# Substitutions in a nanobody designed against cytochrome b562

The target was cytochrome b562 from Flavobacterium.

Target sequence: MKFVKFAVAIVAFLAFQNLQAQSATAKWAPLNEYHELLSKTFHPAEGGNLTPIKNSHDALVQKSEALDVTTMPADLKTSKAVENIAVLQKLTKKLSELITNRAPDVEIMRTFQNVHDVFHRIEESCNHPNR

Starting nanobody, numbered sequentially along the chain: DVQLVESGGGLVQAGGSLRLSCAASGFTFSTSTMYWGRQAPGKGREWVSGISASGSSTAYASSVKGRFTISRDNAKNTLYLQMNNLKPEDTALYYCARFGVVDDGDEYDYWGQGTQVTVSS

All structures and changes in binding were computed, and none was checked by experiment.

## Trial 1

The nanobody substitutions Y35→N + F99→S left predicted binding essentially unchanged. In CDR1, N35 kept the tyrosine's hydrogen bond to target Q113 but lost its packing there. In CDR3, S99 lay against target R110 as phenylalanine had. Binder E107 gained contact with target R110, while binder W111 lost contact with target V106. The starting design remained the template.

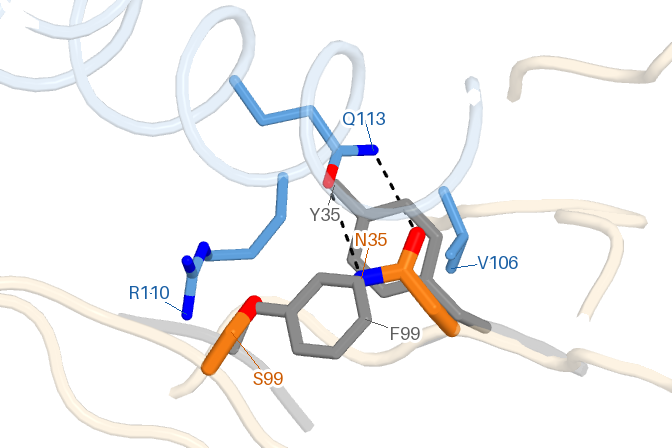
Y35→N and F99→S near target V106, R110 and Q113, with old side chains gray, new ones orange and target residues blue. In every panel, a dashed line is a polar contact in that particular model; the text counts only contacts that most of the models share.

## Trial 2

With F99→Q + D103→V, predicted affinity decreased sharply, and the template was kept. These CDR3 changes removed an aromatic ring lying against target R110 and a carboxylate paired with target K80 and R121. The variant could not be placed reliably, so its contacts were unknown.

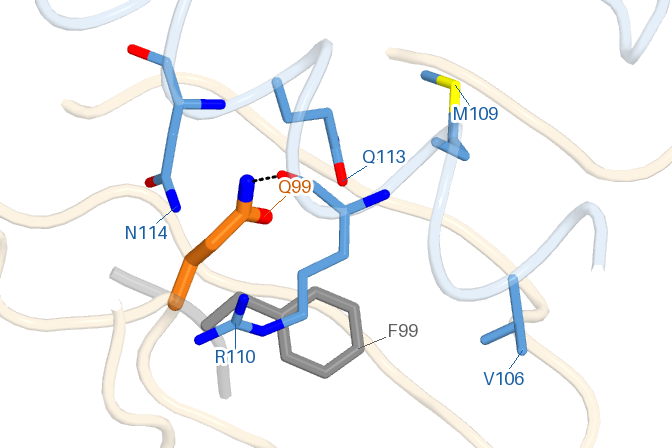
F99→Q near target R110, Q113 and N114.

## Trial 3

Y35→L + Y108→F improved predicted binding and gave a new template. L35 gave up the hydrogen bond and packing with target Q113, and CDR3 position 108 had no stable contact before or after. However, binder F99 gained packing against target Q113 and N114, as did binder E107 against target R110. The benefit may have come indirectly, through a better seated CDR3.

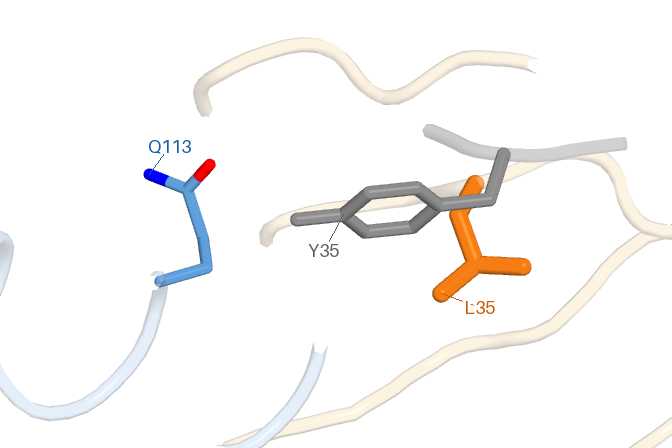
Y35→L beside target Q113.

## Trial 4

A53→G + T58→Y was computed to be unfavorable and was dropped. In CDR2, position 53 made no lasting target contact in either form, and position 58 only grazed target E46 as threonine or tyrosine. The contacts did not explain the decline.

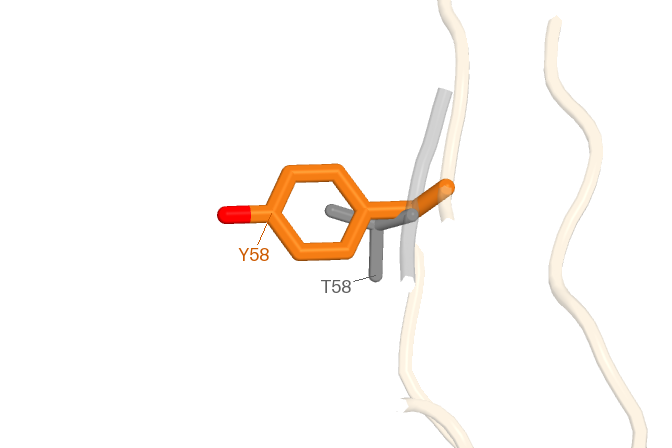
T58→Y, with no target residue near enough to draw.

## Trial 5

V101→I + G105→M was predicted to destabilize the complex greatly and was not retained. In the template's CDR3, V101 rested against target L91, and G105 skimmed target V87, K90 and L91. Larger side chains may have crowded this helix, although no dependable structure was obtained.

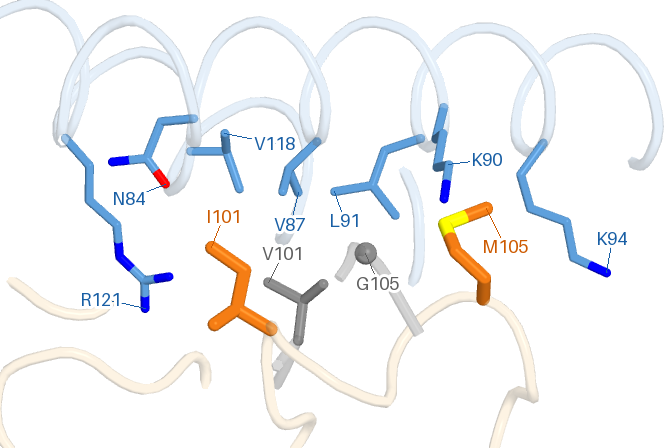
V101→I and G105→M near target V87, K90 and L91.

## Trial 6

G105→Y + E107→D strongly reduced predicted binding, so the template stood. Binder E107 had formed salt bridges with target K94 and R110, hydrogen-bonded to target T111 and N114, and packed against target L91. Aspartate kept the charge but may have been too short to reach these partners, while tyrosine added bulk at 105. The new binding geometry was uncertain.

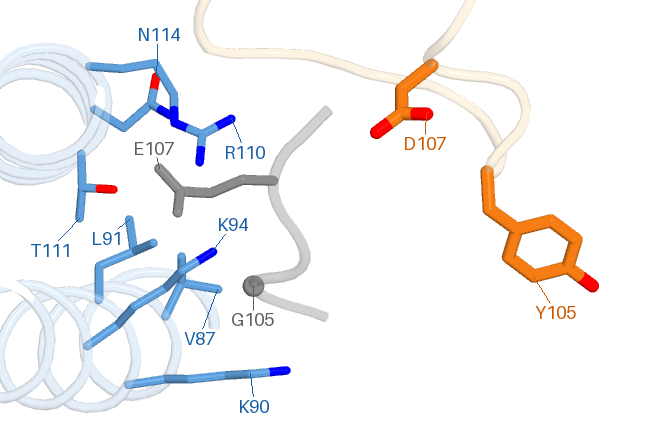
G105→Y and E107→D overlaid on the template's pose, near target K90, K94, R110 and N114.

## Trial 7

T58→W + E107→F was expected to hurt binding severely and was discarded. Binder T58 had only brushed target E46, whereas binder E107 had anchored a polar network that phenylalanine could not reproduce. Losing that network was a plausible cause, but the tryptophan's effect was not separated, and no reliable complex emerged.

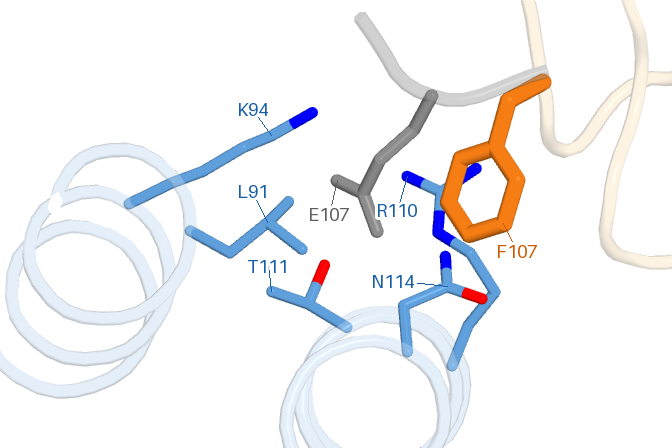
E107→F overlaid on the template's pose, among target K94, R110, T111 and N114.

## Trial 8

With T33→S + S56→G + T58→Y, predicted affinity increased, and all three entered the template. In CDR1, S33 kept the hydroxyl and its hydrogen bond to target D117 while shedding threonine's packing against target Q113. In CDR2, position 56 still lacked a stable contact, and 58 still grazed target E46. No new contact accounted for the gain. T58→Y had also appeared in unfavorable trial 4, so its own effect was unresolved.

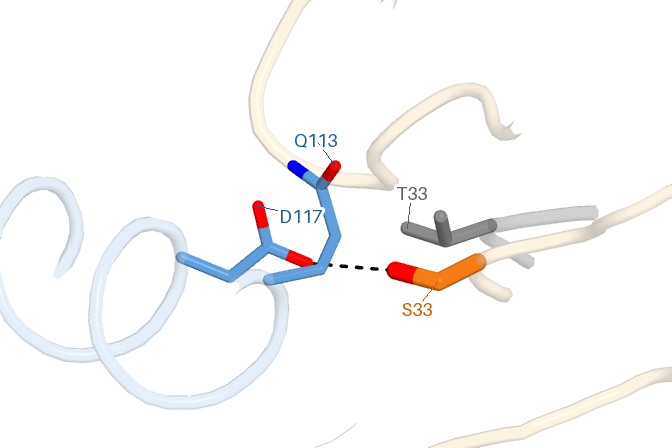
T33→S beside target Q113 and D117.

## Trial 9

D103→F + G105→S + E107→W was computed to be highly unfavorable and was set aside. Binder D103 and G105 had made only glancing contacts around target V87, but tryptophan at 107 removed the charge paired with target K94 and R110. That loss probably contributed, though the variant's placement was unreliable.

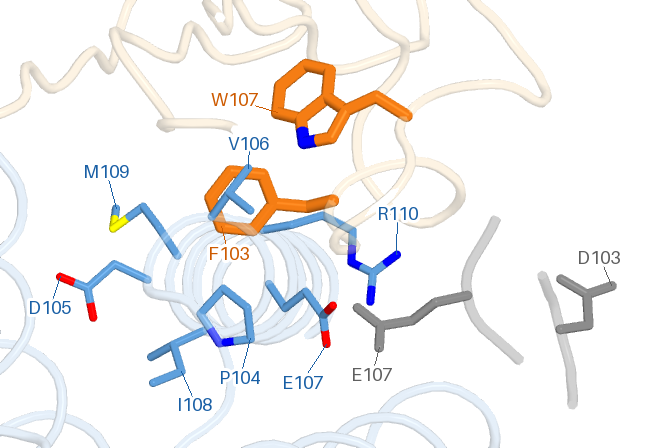
D103→F and E107→W overlaid on the template's pose, with target residues P104 through R110.

## Trial 10

S52→D + S57→G + G100→A greatly reduced predicted binding, leaving the template in place. No trustworthy structure resulted. In CDR2, D52 may have been repelled by nearby target D117, and G57 lacked the hydroxyl that had bonded to target E46. In CDR3, a methyl group at 100 may have disturbed the backbone hydrogen bond to target N114.

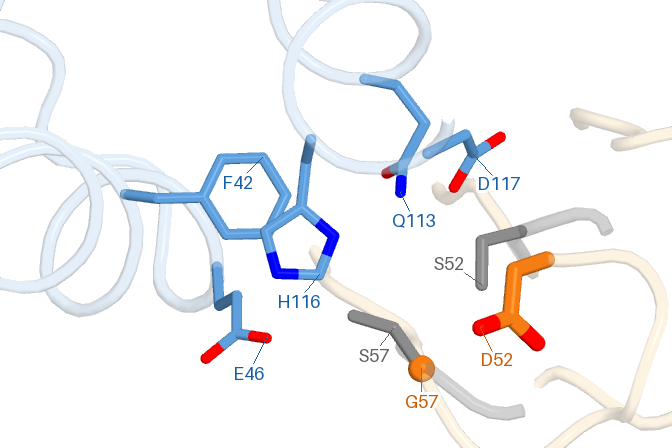
S52→D and S57→G overlaid on the template's pose, near target E46, Q113 and D117.

## Trial 11

S33→P + E107→T was predicted to destabilize the complex markedly and was rejected. Proline lacked the hydroxyl that serine offered to target D117, and threonine had neither glutamate's reach nor its charge for target K94 and R110. Either loss could have mattered, and the new contacts could not be established.

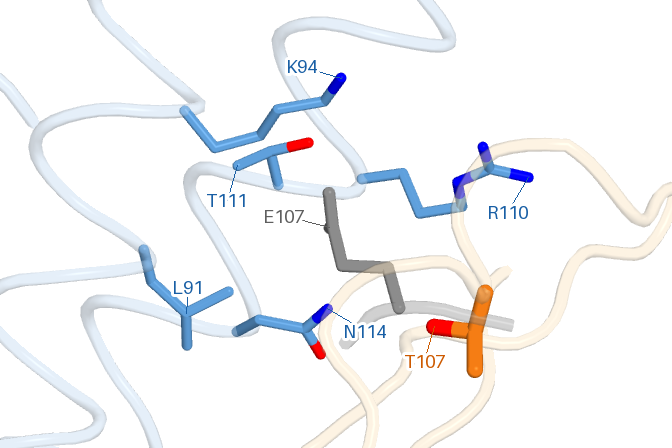
E107→T among target L91, K94, R110, T111 and N114.

## Trial 12

After A59→Y + G100→L, predicted affinity decreased steeply, and neither was kept. CDR2 position 59 exchanged packing against target E46 for target V106, M109 and R110, while L100 lost glycine's backbone hydrogen bond to target N114. Binder S33 also lost its bond to target D117, and binder Y60 its backbone bonds to target E46 and G48. The added bulk apparently shifted the interface at the expense of hydrogen bonding.

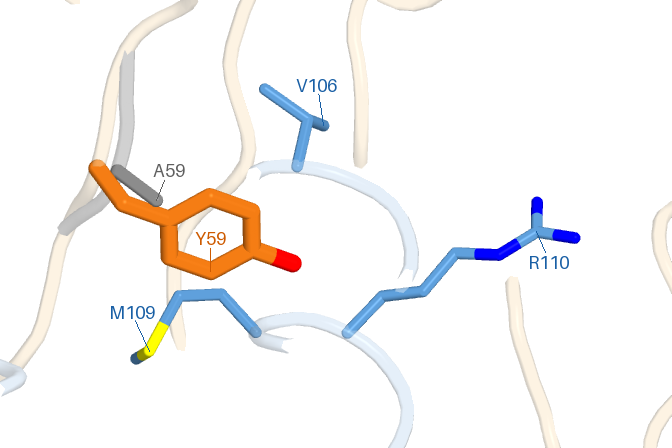
A59→Y near target V106, M109 and R110, with the template overlaid on the variant's pose.

## Trial 13

S52→N + A59→N was predicted to stabilize the complex, and this variant became the template. N52 lost serine's faint contacts with target Q113 and D117. N59 preserved alanine's packing against target E46, added target M109 and hydrogen-bonded to target Q113, while framework W47 gained contact with target R110. A compact amide seemed to suit position 59, although it was not tested alone.

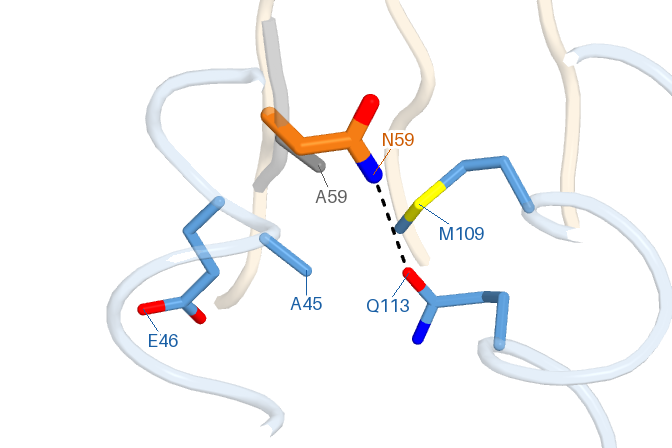
A59→N near target A45, E46, M109 and Q113.

## Trial 14

D104→L + G105→F was expected to hurt binding greatly and was not adopted. The backbone of binder D104 had hydrogen-bonded to target K90, with G105 skimming the same helix. Two large hydrophobic residues may have distorted this stretch of CDR3, but the model was too uncertain to show it.

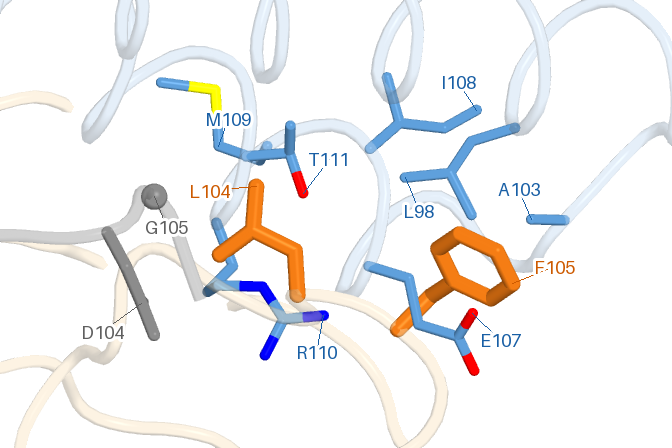
D104→L and G105→F overlaid on the template's pose, with target L98, A103 and E107 through T111.

## Trial 15

D104→Y + F108→E + D109→E sharply reduced predicted binding, and the template was retained. Within CDR3, Y104 kept the backbone bond to target K90. E109 kept the salt bridge to target R110 and added packing there, while E108 lost a light touch on that arginine. Binder G100 lost its bond to target N114, and binder E107 its packing against target R110, suggesting a wider disturbance of the loop.

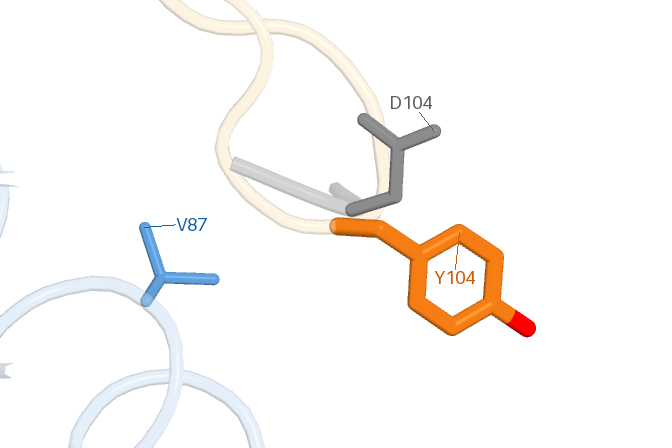
D104→Y beside target V87.

## Trial 16

S57→V + N59→R was computed to be strongly unfavorable and was dropped. V57 lost serine's slight contact with target E46. R59 lay against target A45, E46, M109 and Q113, but lost the hydrogen bond to Q113 and formed no salt bridge with E46, suggesting a poor fit for the longer side chain. Packing against target R110 also passed from binder E107 to D109.

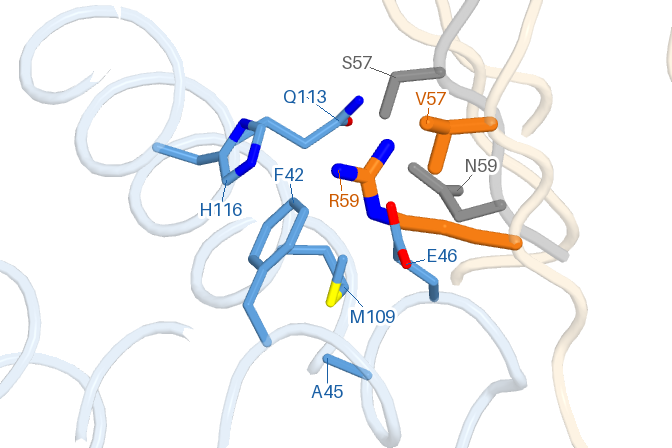
S57→V and N59→R near target A45, E46, M109 and Q113.

## Trial 17

With N59→R + F99→Q, predicted affinity decreased greatly, so the template stood. The pair removed the amide bonded to target Q113 and the ring spanning target R110, Q113 and N114. Both may have loosened the hold on this helix, though no convincing binding arrangement was found.

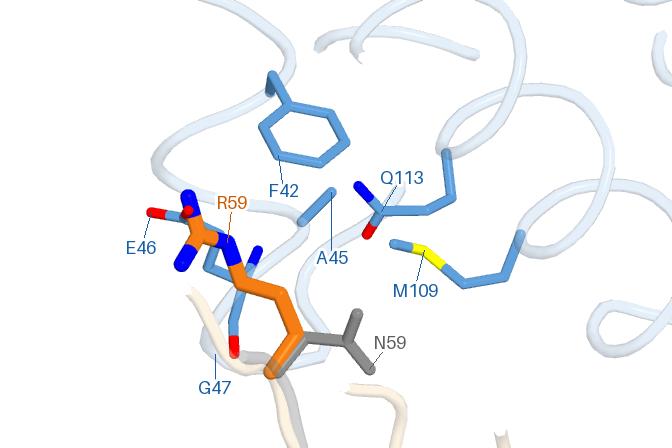
N59→R overlaid on the template's pose, near target E46, M109 and Q113.

## Trial 18

Y58→M + N59→P + G105→Y was predicted to destabilize the complex severely and was discarded. Binder Y58 had only grazed target E46. Proline removed the amide bonded to target Q113, and tyrosine added bulk near target V87, K90 and L91. Without a reliable structure, these remained possible causes.

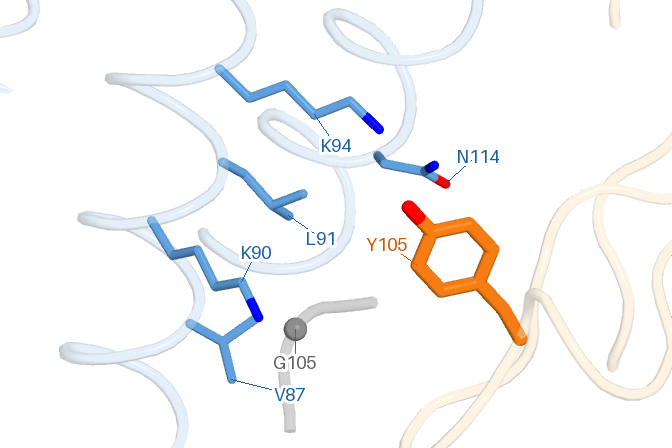
G105→Y overlaid on the template's pose, near target V87, K90 and L91.

## The final design and what the target favors

The best design came from trial 13 and carried T33→S + Y35→L + S52→N + S56→G + T58→Y + A59→N + Y108→F. Its predicted binding was much improved over the start, and its interface was modelled with confidence.

Final sequence: DVQLVESGGGLVQAGGSLRLSCAASGFTFSTSSMLWGRQAPGKGREWVSGINASGGSYNYASSVKGRFTISRDNAKNTLYLQMNNLKPEDTALYYCARFGVVDDGDEFDYWGQGTQVTVSS

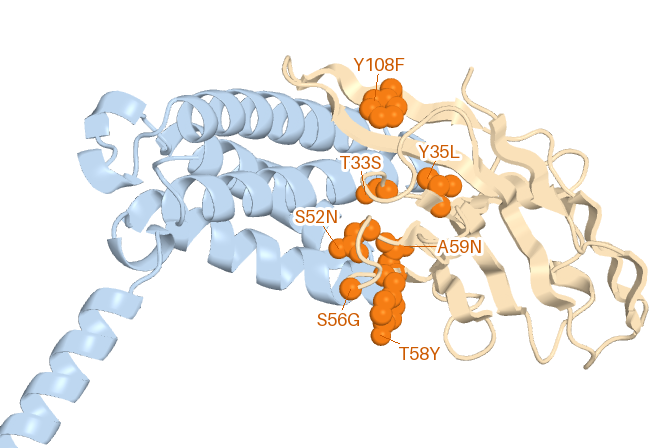
The final complex, with the target pale blue, the binder pale orange and side chains that differ from the start as orange spheres.

The predictions favor an acidic CDR3 against the target's basic helical surface. Binder E107 reaches target K94, R110, T111 and N114, while binder D106 and D109 pair with target K90 and R110, respectively. Binder F99 and V101 supply hydrophobic packing, and the backbones of G100 and D104 bond to target N114 and K90.

Outside CDR3, the predictions favor compact polar side chains: serine at 33 for target D117, and asparagine at 59 for target Q113. Framework aromatics W47 and W111 cover target V106, and the backbone of binder Y60 pairs with target E46 and G48.

The predictions argue against replacing binder E107, enlarging G100 or G105, or placing tyrosine, arginine or proline at 59. Every such variant fared much worse, but each carried other substitutions too, so these preferences are inferences from recurring patterns.